# Editing a minibinder against an Acinetobacter spore coat protein U domain

The target was a spore coat protein U domain-containing protein from Acinetobacter, possibly just one domain of it: MKKLITAMLLSIALTPTTYGAPTPFKINQKTGFITYGSCHMESCSWAKSVSTTIIQNTPNQAILDVKILGGNSPDVSNAAKKISWAKKPHKITLTCSYQHPSISIGGQLDVLPLNSFGVPRVLESSANLYFAYCHSFNGDISDGIKKFGYNVQPE

The starting design was an 86-residue minibinder: DLSAAERRFVRRAKRRGKHAFFLVKRVEREYGDDAPPEAAELDRILDAMGSIYNIFDISKREVRRLRRLDRAAERVADRLRRKVFQ

Backbone model:
């Protein structure tokens, strides 16, 4: 009787029912994967992973040092064949956090306002990098915000 | 290679672009189809700025274009604010 009760409670606790806890980060450390950035005025950006180092990984925050090759293409429809890759990798730092999701590029920190209004056009590629590395998510930014429950207010 | 002043400008223009985006969204939410045409005009300028911030290694030519876009965005944002906050 005690074993059956414990097994039932453990089974309930192992179901995908979470009591207000956010989805754990699903950090993507694979090399060579390509992330869509954004398209503006028929200029599309891309990133190819070179390396990802986990600097900190706690339940509430992960900090990633990432090297990427930046790429550009004229459109998204045949992008893999048309992407012009940079020759030198770029270092970025990603902070995986539900409270203060952020990216640092060239020493400039941007807190990403992941909310239902959407992400500013000047931050779209940064938001896609964030989701790709912190959640292994490559869908639309609006879908990622909803899926993971982000509600970061604009400053 | 950009100068320290040019890097500072690129940073500040990004911050203004973030604020202008949420101004557009606030106006669209409040006014719907009655939003002044400056909301759509500002959004188009912000999209053009996005094409520059897609580039990791922004050139001096791109900084010059960004200066023109940033000034245009500020003028349109000022007109929009006068129409909706007066």
């Amino acid at each position: 009787m005690k074993k059956l009760i414990t097994a039932m409670l453990l089974s309930i606790a192992l179901t995908p029912t979470t009591y207000g806890a956010p989805t754990p980060f699903k950090i993507n450390q694979k090399t060579g994967f390509i992330t869509y950035g954004s398209c503006h005025m028929e200029s599309c950006s891309w990133a190819k992973s070179v390396s990802t180092t986990i600097i900190q990984n706690t339940p509430n925050q992960a900090i990633l040092d990432v090297k990427i090759l930046g790429g550009n293409s004229p459109d998204v429809s045949n992008a893999a064949k048309k992407i012009s890759w940079a020759k030198k990798p770029h270092k970025i730092t990603l902070t995986c956090s539900y409270q203060h999701p952020s990216i640092s590029i060239g020493g400039q920190l941007d807190v990403l306002p992941l909310n239902s209004f959407g992400v500013p056009r000047v931050l779209e590629s940064s938001a896609n990098l964030y989701f790709a590395y912190c959640h292994s998510f490559n869908g639309d930014i609006s879908d990622g915000i909803k899926k993971f429950g982000y509600n970061v207010q604009p400053e | 290679d950009l100068s320290a002043a040019e890097r500072r400008f690129v940073r500040r223009a990004k911050r203004r672009g973030k604020h202008a985006f949420f101004l557009v969204k606030r106006v669209e939410r409040e006014y719907g189809d009655d939003a002044p045409p400056e909301a759509a005009e500002l959004d188009r300028i912000l999209d053009a700025m996005g094409s520059i911030y897609n580039i990791f290694d922004i050139s001096k030519r791109e900084v010059r274009r960004l200066r023109r876009l940033d000034r245009a965005a500020e003028r349109v944002a000022d007109r929009l604010r006068r129409k909706v906050f007066q």

The binder's first helix lay along a largely nonpolar target loop running from Phe117 to Leu123, with two lysines reaching the target's Asp110. Its second helix met the target's Ser38, His40, Ser45 and Arg121 through polar side chains, and the following loop set Phe56 against the target's strands. All structures and binding effects described here were computed rather than measured, and may be mistaken.

## Mutant 1: F21L

Phe21, on the first helix, rested against the target's Gly118, Val119, Pro120 and Arg121. Under F21L, the predicted interface became far weaker than that of the starting design, which remained the current lead. The mutant could not be placed reliably on the target. Leucine is hydrophobic too, so the loop may have needed the broad, flat face of a ring.

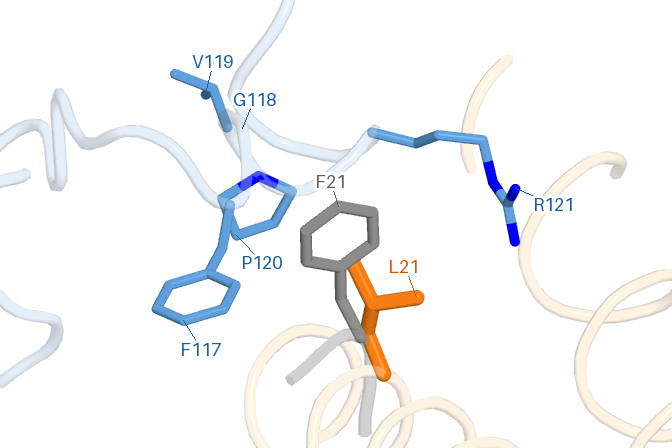
F21L beside target residues Phe117 to Arg121, with the old side chain gray, the new one orange and the target's residues blue. Dashes in these pictures mark polar contacts in a single prediction; the discussion ignores those that don't recur across predictions.

## Mutant 2: F21I/N54D

The same ring was replaced along with Asn54, on the second helix, which hydrogen-bonded to the target's Ser38, Ser45 and Ser43 backbone. With both edits in place, the target was predicted to be engaged far worse than by the current lead. No dependable binding mode emerged. Isoleucine removed the aromatic face and aspartate replaced a hydrogen-bond donor with a charge; either could have been responsible.

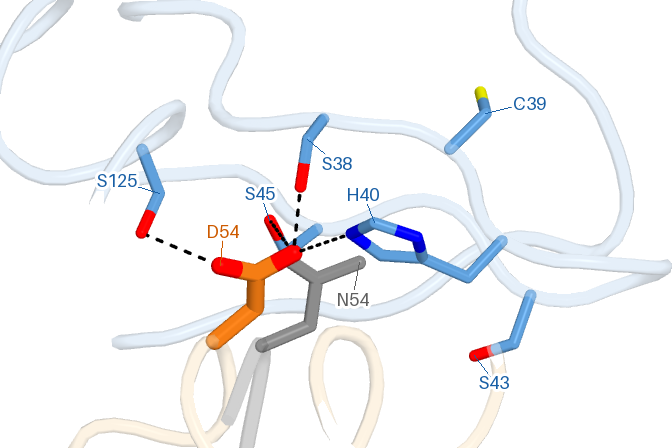
N54D with the target's Ser38, His40, Ser43 and Ser45.

## Mutant 3: F22Y

Phe22, on the first helix, touched the target's Pro113, Phe117, Pro120 and Pro154. Predicted binding after F22Y was better, and this mutant became the current lead. Tyrosine kept only the Pro120 and Pro154 contacts, so the contacts did not explain the gain. A ring with a polar tip may have suited a partly exposed, proline-rich surface.

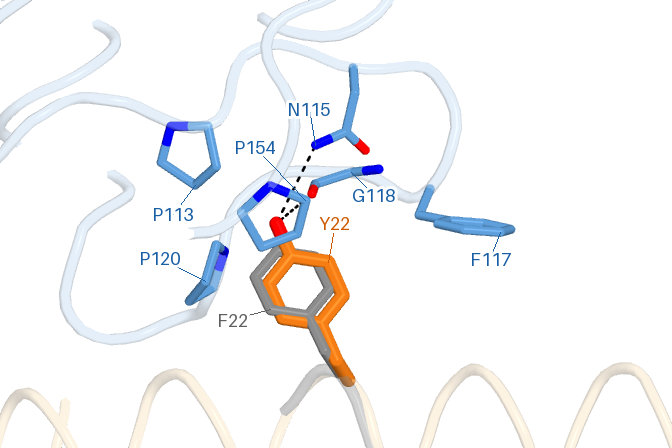
F22Y with the target's Pro113, Asn115, Phe117, Pro120 and Pro154.

## Mutant 4: Y22D

The newly installed Tyr22 leaned on the target's Pro120 and Pro154. Under Y22D, the modelled interface became far weaker, and tyrosine stayed. Aspartate only grazed Pro154, and a salt bridge gained between binder Asp47 and target Arg121 did not compensate. A short, charged side chain was probably a poor cover for proline rings.

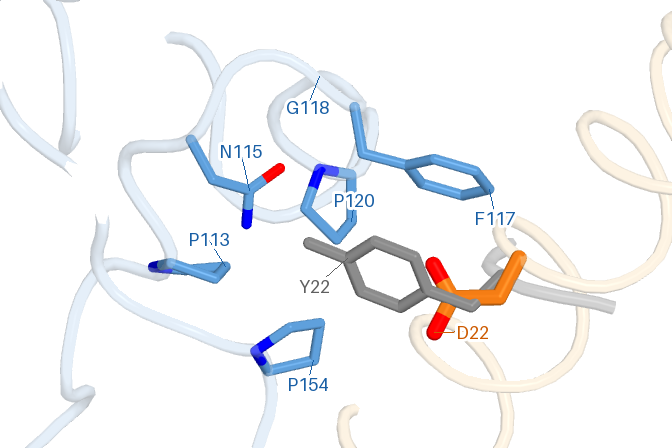
Y22D with the target's Pro113, Phe117, Pro120 and Pro154.

## Mutant 5: D43E/F56K

Asp43, on the second helix, formed a salt bridge with the target's Arg121, while binder Phe56 touched the target's Ile68, Gly70, His90 and Ile105. With D43E/F56K in place, computed engagement was far worse than for the current lead. The binder found no convincing orientation. Putting lysine against two isoleucines seemed the likelier cause, since glutamate preserved the charge at 43, but the edits were not separated.

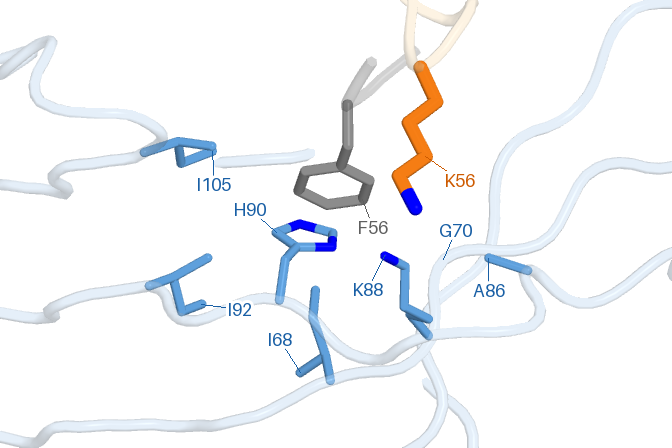
F56K with the target's Ile68, Gly70, His90 and Ile105.

## Mutant 6: F21W/I55T

In the current lead, Phe21 covered the target's Gly118, Val119 and Pro120, whereas Ile55, on the second helix, made no consistent contact. Predicted binding after F21W/I55T was better, and both edits were carried forward.

Tryptophan extended the contact to the target's Phe117, and threonine brushed its Ser45 and Asn72. Binder Asp47 gained a salt bridge to target Arg121, and binder Asn54 gained backbone-mediated hydrogen bonds with target Ser45 and Ser125. The larger ring plausibly helped, but threonine may also have settled the neighbouring polar network, so neither edit could take sole credit.

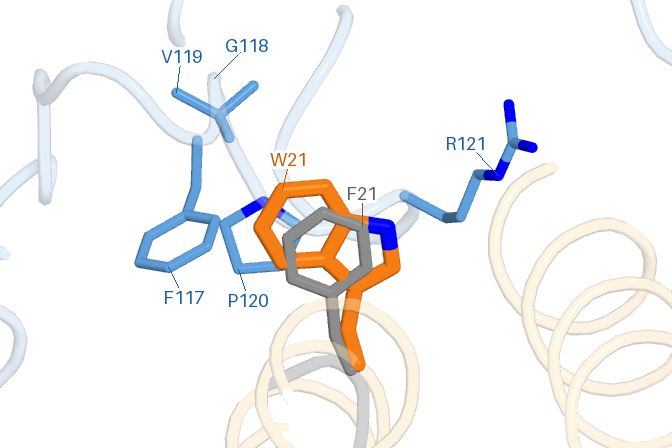
F21W with target residues Phe117 to Arg121.

## Mutant 7: K18R/W21F

Lys18, on the first helix, paired with the target's Asp110 and lay across Pro120 and Leu123; binder Trp21 spanned target residues Phe117 to Pro120. Under K18R/W21F, the predicted interface became far weaker than the current lead's. Arginine kept the nonpolar contacts but exchanged the salt bridge for a hydrogen bond to the target's Val111 backbone, while phenylalanine fell short of Phe117. The smaller ring, the bulkier charged group or both could have been costly.

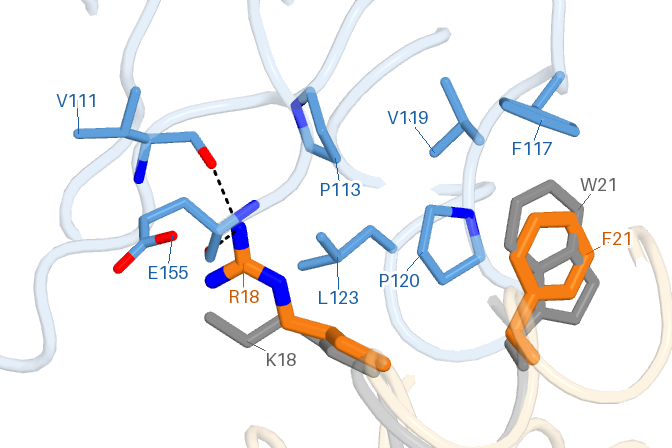
K18R/W21F with the target's Val111, Phe117, Pro120 and Leu123.

## Mutant 8: K14H

Lys14, a helical turn before Lys18, also formed a salt bridge with the target's Asp110 and touched its Val122. With K14H in place, the target was expected to be held less well than by the current lead. Histidine contacted the target's Val122 and Leu123 but lost the salt bridge, presumably because it is shorter and mostly uncharged.

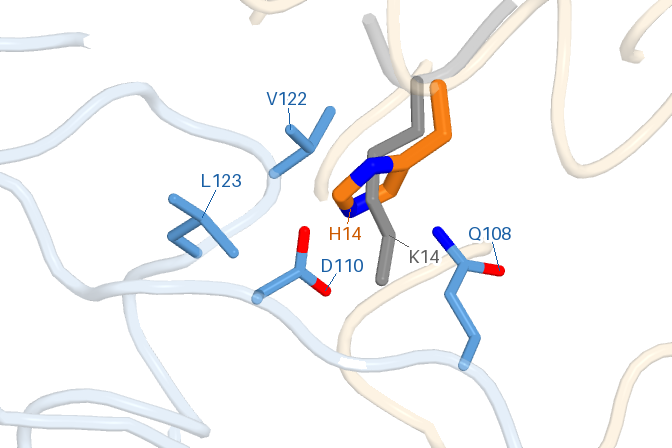
K14H with the target's Gln108, Asp110, Val122 and Leu123.

## Mutant 9: F56D

The binder's Phe56 now sat among the target's Ile68, Ile105, Ser125 and Leu129. Computed binding after F56D was far worse than that of the current lead. Aspartate instead touched the target's Gly70 and hydrogen-bonded to His90, which lost its contact with binder Asp57. The hydrogen bonds of binder Asn54 also rearranged. The new polar contacts apparently could not repay leaving a hydrophobic patch uncovered.

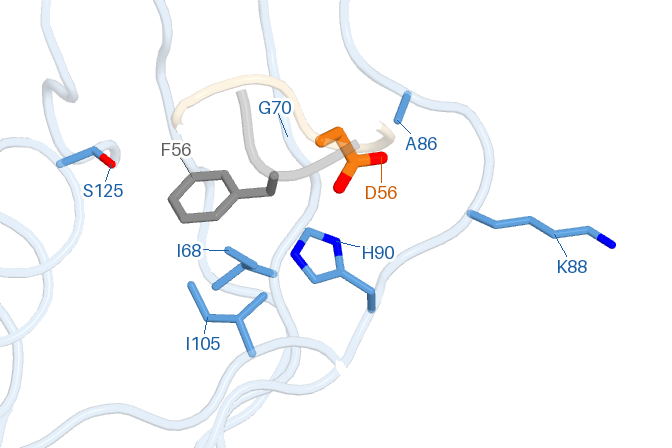
F56D with the target's Ile68, Gly70, His90 and Ile105.

## Mutant 10: S51N

Ser51, on the second helix, rested against the target's His40. Under S51N, the predicted interface became neither clearly stronger nor weaker, so serine was retained. Asparagine kept the His40 contact, suggesting room for either small polar residue. The salt bridge from binder Asp47 to target Arg121 disappeared without evident net cost.

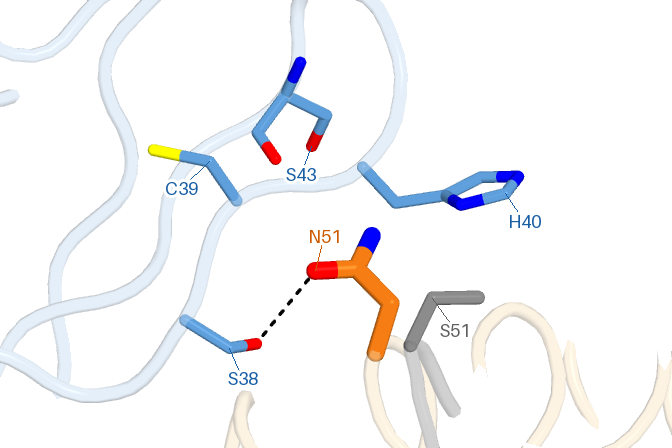
S51N with the target's Ser38, Cys39, His40 and Ser43.

## Mutant 11: W21I

The binder's Trp21 lay across the target's Phe117, Gly118, Val119 and Pro120. With W21I in place, modelled engagement was far worse than for the current lead. The complex was too uncertain to read contacts from. As with leucine earlier, an aliphatic side chain seemed unable to replace a ring over this stretch, where glycine leaves the backbone accessible.

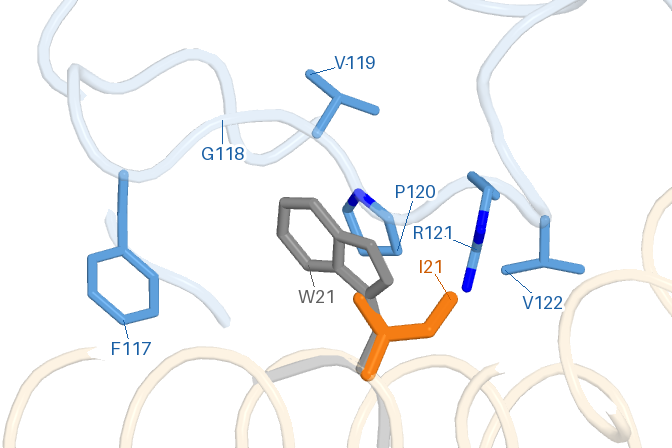
W21I with target residues Phe117 to Val122.

## Mutant 12: F56M

This edit again replaced the binder's ring among the target's Ile68, Ile105, Ser125 and Leu129. Predicted binding after F56M was worse, and phenylalanine stayed. Methionine touched the target's Ile68 and His90 but missed Ile105 and Leu129, and binder Asp57 lost its His90 contact. The penalty was smaller than for aspartate, consistent with a flexible nonpolar chain partly standing in for the ring.

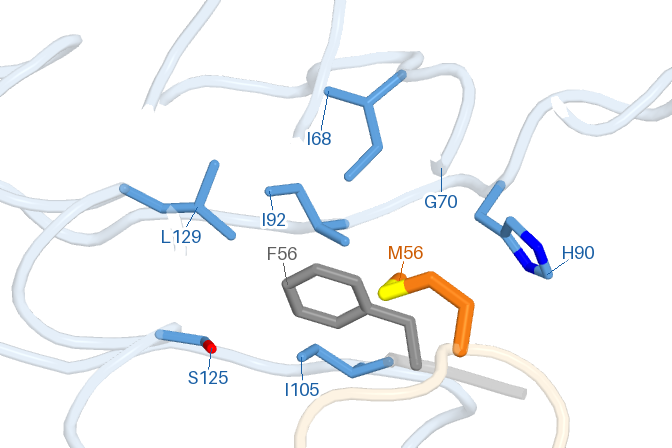
F56M with the target's Ile68, His90, Ile105 and Leu129.

## Mutant 13: K18I

The binder's Lys18 offered its charge to the target's Asp110 and its hydrocarbon stem to Pro120 and Leu123. Under K18I, the predicted interface became stronger, making this the current lead.

Isoleucine gave up the salt bridge but kept both nonpolar contacts. Binder Tyr22 gained hydrogen bonds to the target's Asn115 and Pro113 backbone, and binder Asn54 gained one to target His40. Position 18 therefore seemed to serve mainly as a hydrophobic contact, and a compact side chain may have let its neighbours seat better.

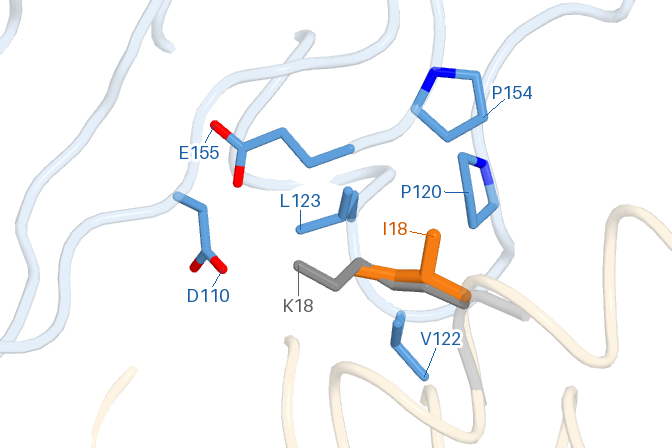
K18I with the target's Asp110, Pro120 and Leu123.

## Mutant 14: D57T

Asp57, in the binder's loop, lay against the target's His90. With D57T in place, the target was predicted to be engaged about as well as by the current lead, which was kept. Threonine made the same contact, so the negative charge probably mattered little.

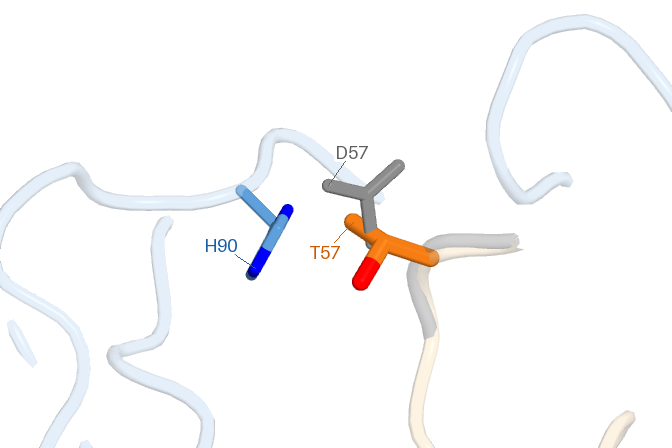
D57T with the target's His90.

## Mutant 15: M49S

Met49, on the second helix, made only glancing contact with the target's Val122. Computed binding after M49S was worse, and the edit was dropped. Serine still skimmed Val122, but binder Leu46 lost contact with target Arg121, and binder Asn54 lost its hydrogen bond to target Ser38. Binder Ile18 and Asp47 gained contacts with the target's Val122 and Arg121, respectively. The direct contact did not explain the result; methionine may have helped hold the binder's helices in position.

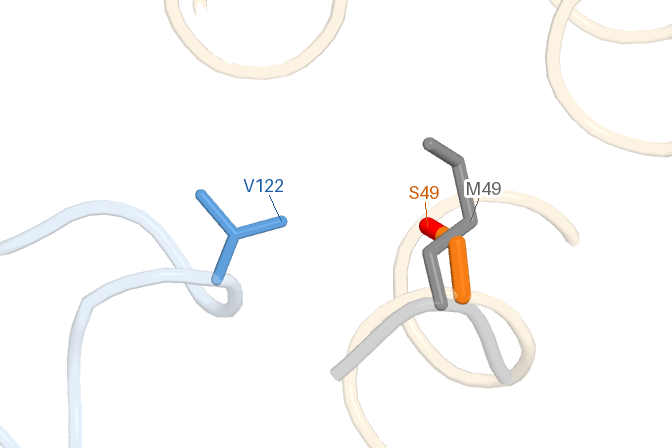
M49S with the target's Val122.

## The final design

The best design was mutant 13, which carried K18I/F21W/F22Y/I55T and was predicted to bind far better than the start: DLSAAERRFVRRAKRRGIHAWYLVKRVEREYGDDAPPEAAELDRILDAMGSIYNTFDISKREVRRLRRLDRAAERVADRLRRKVFQ

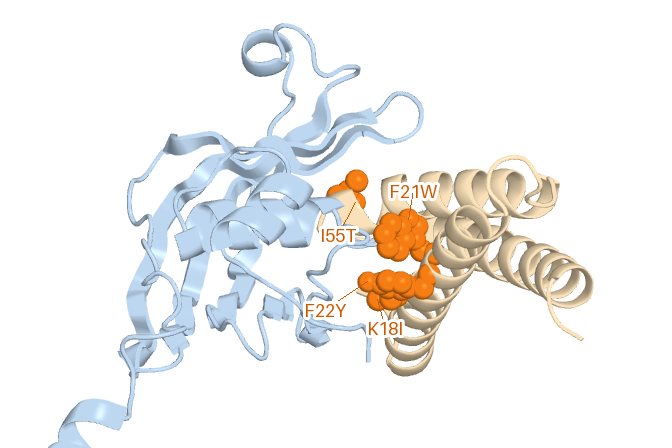
The final complex, with the target pale blue, the binder pale orange and the side chains changed by K18I/F21W/F22Y/I55T as orange spheres.

## What this target wants

The predictions favored three aromatic anchors on the binder: a ring at 21 over the target's Gly118 to Pro120, tryptophan in the best design; tyrosine at 22 against the target's prolines; and phenylalanine at 56 on the target's Ile68, Ile105 and Leu129. They preferred isoleucine to lysine at 18, but lysine to histidine at 14, where it reached the target's Asp110. On the second helix, the best design kept Asn54 in a hydrogen-bond network and Asp43 and Asp47 beside the target's Arg121, though none was edited alone. Binder positions 51 and 57 each tolerated another small polar residue.

The predictions argued against aliphatic replacements for the rings at 21 and 56, aspartate at 22 or 56, and shrinking the binder's Met49 to serine, however little of the target it touched.